The target is a YdhG-like domain-containing protein from Alphaproteobacteria. The site is a largely helical surface near the start of its sequence, bordered by loops and a short stretch of strand, where nonpolar side chains lie among polar and charged ones.

Target sequence: MGKTVDDYISGLPAWQASAAQALRADILATGEVVEAMKWGHPVFEAGGPVCLIKAFPKWMTFGFWRGVELKDLDARLGGDNPKMAFIKLSEGEAISAADVARLVRAGVALNREKGDPLKAK

The binder is a nanobody (VHH), which starts as: EVQLVESGGGLVQAGGSLRLSCAASGFTVSSEFMTWYRQAPGKEREWVAAIKQDGSTTYADSVKGRFTISRDNSKNTVYLQMNSLKPEDTAVYYCNVIVSISGPQYRPYWGQGTQVTVSS

The predicted pose of the binder on its target:
């Protein structure tokens, strides 16, 4: 039974649990990724990691391993990492299901085109 | 064979109450994170309420104090008690679960929904 995405979400404060579950549902609805627990949080993979959900004490993030390449699709993607980019969510904020699907599908397509982002040197 | 069947919707005047049911089959509701969503015409589906595996509950700010999610494990059914209804609560209400039935991959499932209409 080890750690699962259900276990992670069940352990979150109420608003983060509901926000994380909503994101998870929309990510999985694409049918293009498999969920796993890696580095202590949910990771969604297709030919390598595509996106993640991670909760912090006062916010949470929806992040993409190739997020810098996705910034033109969604202005909310930010951060200082040369490859990754993140959307920061505070209580009461949400991302539409259509936006989630678009980002996830684009991230999957990048892994298909360029390979596993963890193995690019 | 995961099935979710919502019922209990209808037409009600503002200030009234309704109780929605989500009868589940193909999985055990007490083992899963169960969620109610709603979708008004022309709007995105929005989260309303959830009940965790341990029985704890959470609500969207717009429904706190008016709605109560619960479950009856002997009937494998989740409920949404809606009190003090407002016209802005008008929507199709869906229950949702994310489960892995075969293989390692989790998938989301929704019912067909039940219409709630609150007249002013």
């Amino acid at each position: 039974m080890g750690k699962t995405v259900d276990d992670y979400i069940s352990g979150l404060p109420a608003w983060q649990a509901s926000a994380a579950q909503a994101l998870r549902a929309d990510i999985l609805a694409t049918g293009e990724v498999v969920e796993a627990m890696k580095w202590g949080h949910p990771v969604f993979e297709a030919g390598g990691p595509v996106c993640l959900i991670k909760a912090f004490p006062k916010w949470m993030t929806f992040g993409f391993w190739r997020g810098v390449e996705l910034k033109d699709l969604d202005a909310r993607l930010g951060g200082d990492n040369p490859k990754m980019a993140f959307i920061k969510l505070s209580e009461g904020e949400a991302i539409s299901a259509a936006d989630v699907a678009r980002l996830v599908r684009a991230g999957v397509a990048l892994n298909r085109e360029k390979g596993d982002p963890l193995k690019a040197k | 064979e995961v099935q979710l069947v919502e019922s209990g919707g209808g037409l009600v005047q503002a200030g009234g109450s309704l109780r929605l049911s989500c009868a589940a089959s193909g999985f055990t509701v007490s083992s899963e994170f169960m969620t109610w969503y709603r979708q008004a015409p022309g709007k995105e589906r929005e989260w309303v309420a959830a009940i965790k595996q341990d029985g704890s509950t959470t609500y969207a700010d717009s429904v706190k104090g008016r709605f109560t999610i619960s479950r009856d494990n002997s009937k494998n059914t989740v409920y949404l008690q809606m009190n003090s209804l407002k016209p802005e609560d008008t929507a199709v209400y869906y229950c949702n679960v994310i489960v892995s039935i075969s293989g390692p991959q989790y998938r989301p499932y929704w019912g067909q929904g039940t219409q709630v209409t609150v007249s002013s």

Numbering is sequential along each chain and follows no antibody scheme. All structures and outcomes here are computed, not measured. Each step changes binder residues in the baseline, the best design so far, and is judged against it.

## Step 1: I98F and Y106L

In the binder's CDR3, I98 rests on target Q21, R24 and A25, and Y106 lies against target E35. With I98F and Y106L installed, the binder is predicted to prove far inferior. No reliable bound arrangement emerges, so contacts cannot explain the loss, and the baseline stands.

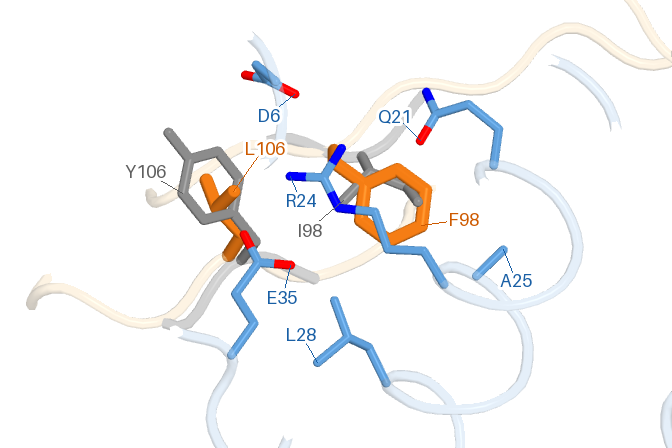
I98F and Y106L near target Q21, R24, A25 and E35, with old side chains gray, new ones orange and target residues blue. These views use one predicted model apiece and draw its polar contacts as dashes; the discussion ignores those that don't recur across predictions.

## Step 2: I98W and Q105F

Tryptophan replaces I98 over the same helix, and phenylalanine replaces Q105, which hydrogen-bonds to the target's V33 backbone and touches V34. The pair greatly impairs predicted binding. The binder finds no convincing placement, perhaps through crowding at 98 or loss of the hydrogen bond.

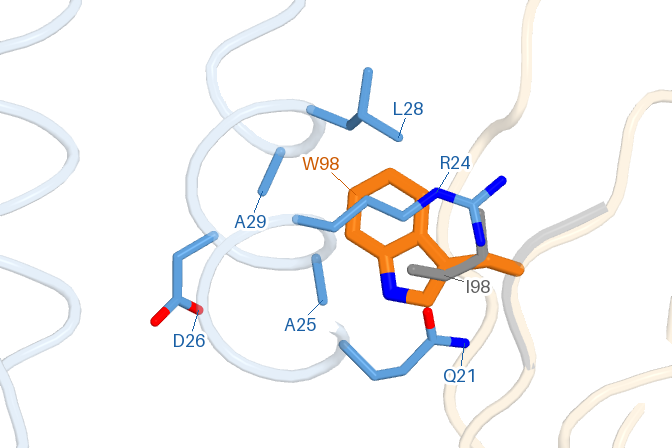
I98W, laid onto the earlier pose, beside target Q21, R24, A25 and L28.

## Step 3: F33L and P108R

F33 in CDR1 contacts target I9, A17 and Q21, while P108 in CDR3 covers target A25, L28 and A29. The binder with F33L and P108R is a much weaker predicted hit than the baseline. Its position is unresolved. Arginine seems ill suited to a nonpolar patch, but either change could be responsible.

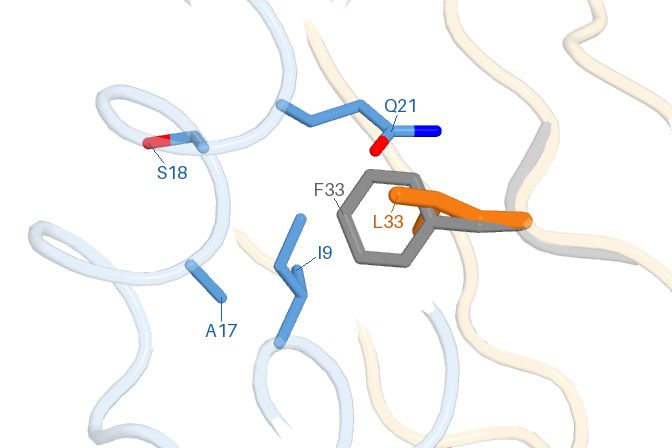
F33L, laid onto the earlier pose, beside target I9, A17, S18 and Q21.

## Step 4: Y106W and P108L

Larger side chains replace Y106, against target E35, and P108, on the nonpolar patch. In predicted binding, this variant is severely impaired. It yields no dependable complex to inspect. Leucine is itself nonpolar, so proline's shape may matter, although Y106W clouds that inference.

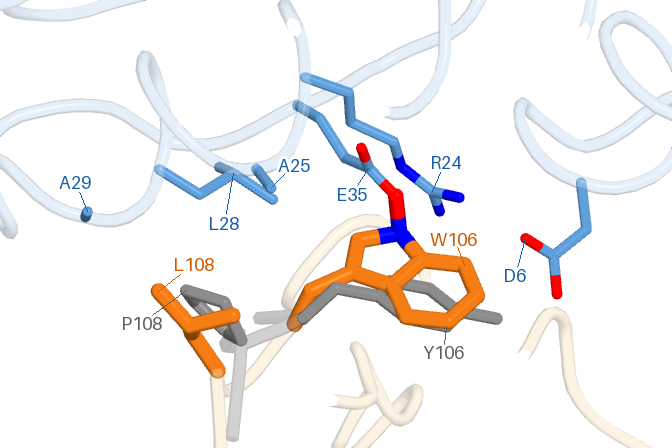
Y106W and P108L beside target A25, L28, A29 and E35.

## Step 5: E32Y and T58N

E32 in CDR1 sits near target D6, another negative charge, and T58 in CDR2 touches target A14. With E32Y and T58N installed, the binder is expected to prove superior.

Y32 only grazes D6, while N58 keeps the A14 contact and hydrogen-bonds to the target's A14 backbone and S18. Relief of repulsion, the added bonds or both may account for the gain. Both changes enter the baseline.

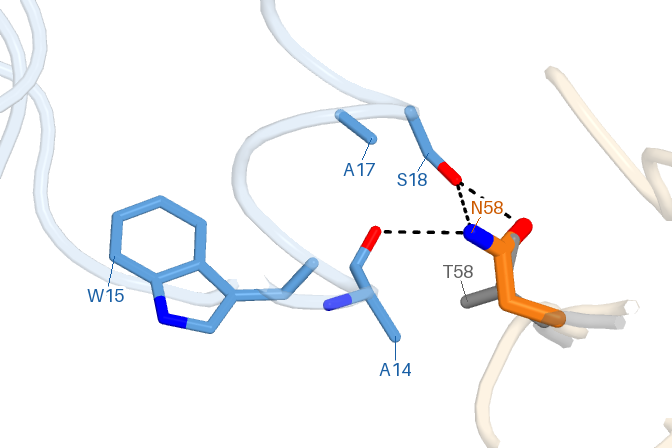
T58N beside target A14, W15, A17 and S18.

## Step 6: F33M and Y106K

Flexible chains replace two rings: F33, on target I9, A17 and Q21, and Y106, on target E35. Together they hardly move predicted binding.

M33 retains only Q21. K106 forms a salt bridge with target D6 but approaches the target's positive R24, so gains and losses may cancel. Neither change is carried forward from this step.

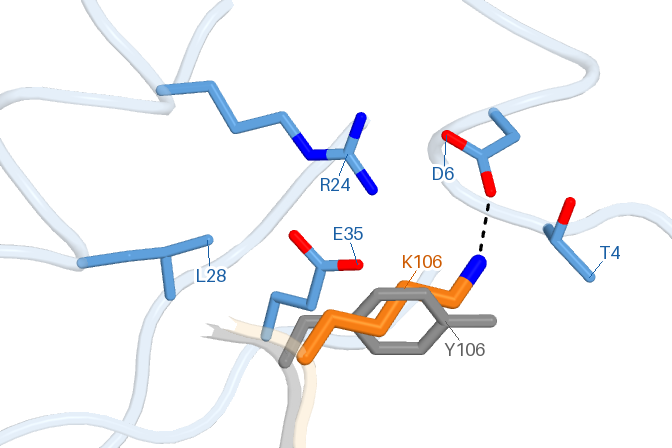
Y106K beside target D6, R24 and E35.

## Step 7: F33M, K52F and Q53S

F33M, at the contact with target I9, A17 and Q21, now accompanies two CDR2 changes. K52 touches target S10 and hydrogen-bonds to the S10 and L12 backbone, and Q53 also bonds to S10. This binder is a much stronger predicted hit than the baseline.

The pose shifts. M33 lies against target D6, I9 and Q21, with a backbone hydrogen bond to D6. F52 covers target I9 and S10, and S53 has no steady partner. Elsewhere, binder W47 reaches target A14, N58 bonds to the target's L12 backbone, and Q105 leaves target V34 and bonds to the G31 backbone. Closer nonpolar packing around I9 plausibly helps, though no single change can be credited. All three join the baseline.

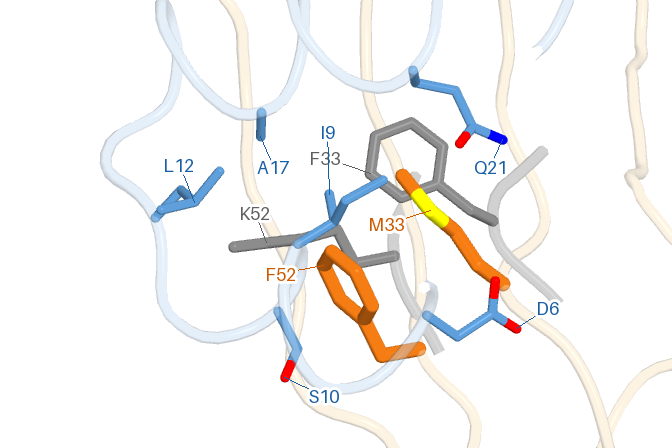
F33M and K52F beside target D6, I9, S10 and Q21.

## Step 8: Y106K

Y106, still resting on target E35, now changes alone. Predicted binding is improved, and Y106K is kept.

K106 lies along E35 and forms a salt bridge with it, apparently outweighing the nearby positive charge of target R24. In step 6 it paired with D6 instead, so its value may depend on the pose.

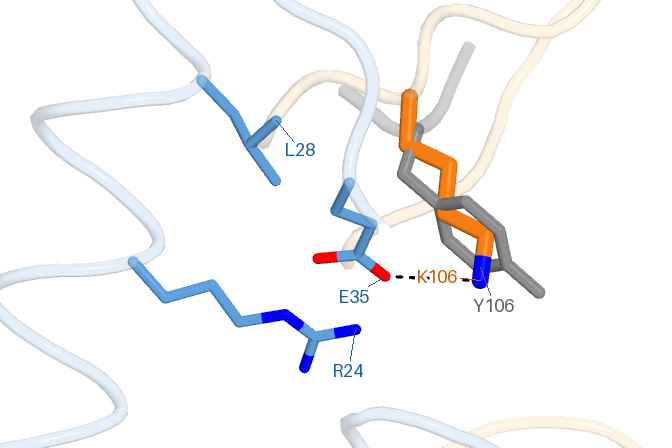
Y106K beside target R24, L28 and E35.

## Step 9: F52G and I98K

F52 covers target I9 and S10, and I98 now meets target R24, A25 and L28. With F52G and I98K installed, the binder is predicted to be far inferior. No trustworthy pose remains. Removing the ring and placing a positive charge near R24 are both plausible costs.

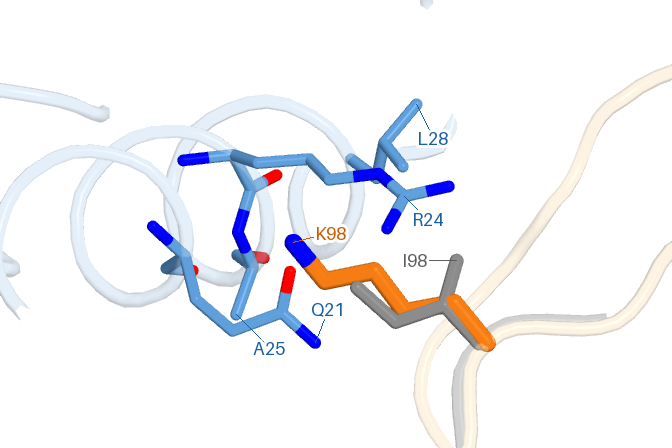
I98K, laid onto the earlier pose, beside target Q21, R24, A25 and L28.

## Step 10: M33T and Y59F

M33 spans target D6, I9 and Q21, whereas Y59 merely brushes target A14. These changes sharply impair modelled binding.

T33 hydrogen-bonds to D6 but lacks methionine's packing, and binder I98 loses target L28. F59 remains peripheral, making the shorter side chain at 33 the likelier, though unproven, cause.

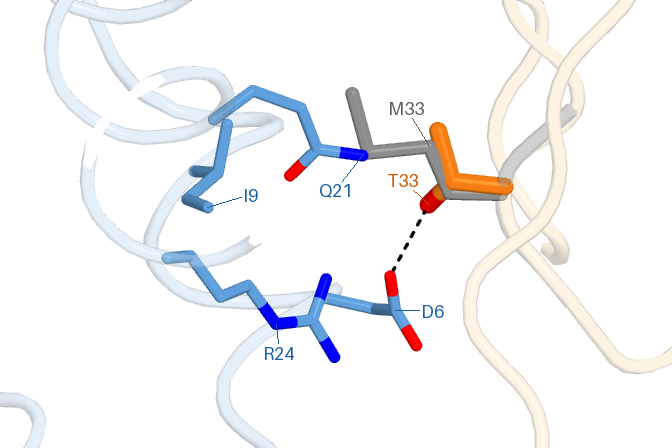
M33T beside target D6, I9, Q21 and R24.

## Step 11: P104G

P104 in CDR3 leans on target V34 in the strand. The binder with P104G is a far weaker predicted hit than the baseline. Glycine scarcely reaches V34, and probably costs both a nonpolar contact and the stiffness that proline gives the loop.

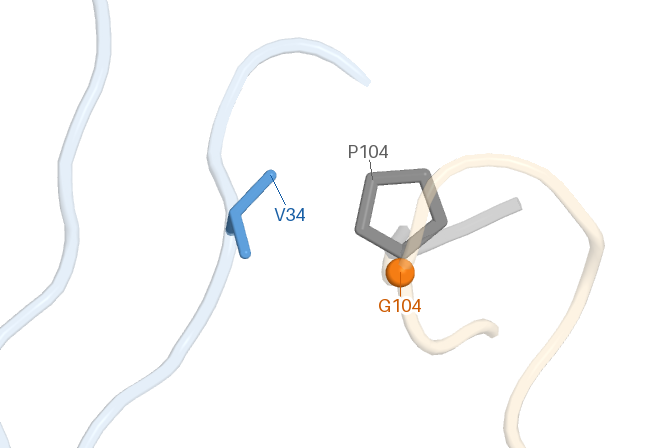
P104G beside target V34.

## Step 12: N58Y and P108T

N58 bonds to the target's L12 backbone and touches A14, while P108 covers target A25, L28 and A29. Computed binding for this variant is greatly impaired. The complex is too uncertain to show why, though both changes disturb small residues with established contacts.

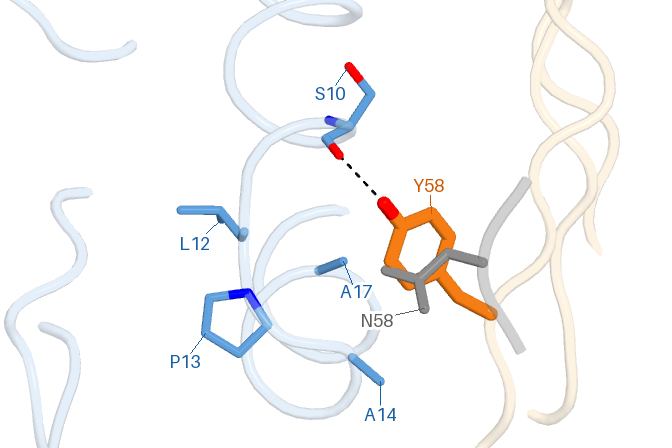
N58Y beside target L12, P13 and A14.

## Step 13: Y32N, Q105V and P108E

Y32 grazes target D6, Q105 bonds to the target's G31 backbone, and P108 occupies the nonpolar patch. With all three changes installed, the binder is expected to prove far inferior.

It adopts a different pose. N32 skims target G92 and E93, E108 skims target S96, and V105 has no lasting contact. A charge facing the patch may contribute to the displacement.

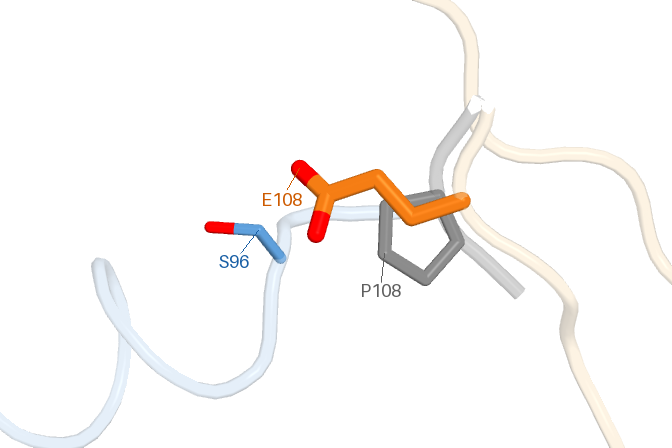
P108E near target S96, with the old binder laid onto the new pose.

## Step 14: I98L

I98, seated on target R24, A25 and L28, becomes its isomer leucine. The change greatly impairs predicted binding. L98 touches the same residues, so the contacts do not explain the result. Isoleucine's branching near the backbone may fit better.

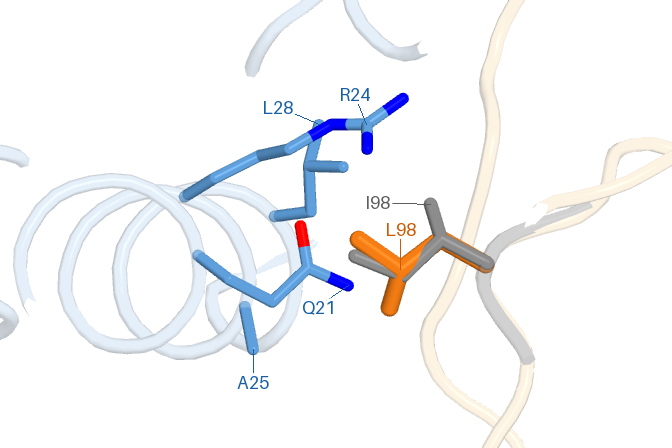
I98L beside target Q21, R24, A25 and L28.

## Step 15: Y32M, F52L and Y59L

Y32 and Y59 lightly touch target D6 and A14 respectively, and F52 covers target I9 and S10. The resulting binder is a much weaker predicted hit than the baseline.

M32 and L59 stay marginal, while L52 keeps S10 but loses I9. Binder M33 also loses its backbone bond to D6, and K106 its packing against target E35. The missing ring at 52 is a plausible cause, but is not tested alone.

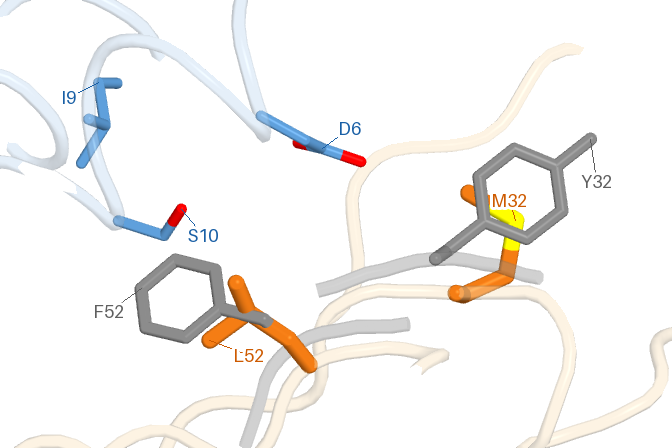
F52L and Y32M beside target D6, I9 and S10.

## What the target favors

The best design is the baseline from step 8, carrying E32Y, F33M, K52F, Q53S, T58N and Y106K. Its interface is modelled with confidence, and it is predicted to be far better than the start.

Final sequence: EVQLVESGGGLVQAGGSLRLSCAASGFTVSSYMMTWYRQAPGKEREWVAAIFSDGSTNYADSVKGRFTISRDNSKNTVYLQMNSLKPEDTAVYYCNVIVSISGPQKRPYWGQGTQVTVSS

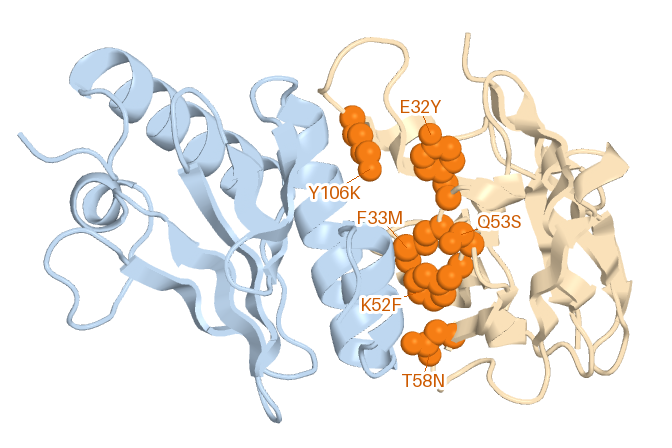
The final complex, with the target pale blue, the binder pale orange and side chains that differ from the start as orange spheres.

The predictions favor nonpolar cover for two helical patches. Binder M33 and F52 supply a long flexible chain and an aromatic ring around target I9. Binder I98 and P108 supply compact shapes around target A25 and L28, with even leucine a poor substitute at 98. At the strand, the predictions prefer proline to glycine at 104, against target V34.

Polar partners surround this packing: lysine at 106 for target E35, and amides at 58 and 105 for the target's loop backbone. A neutral residue at 32 probably suits the neighboring target D6.

The predictions discourage bulk or charge at 98 and 108 and shorter side chains at 33 and 52, although these warnings rest on combined changes.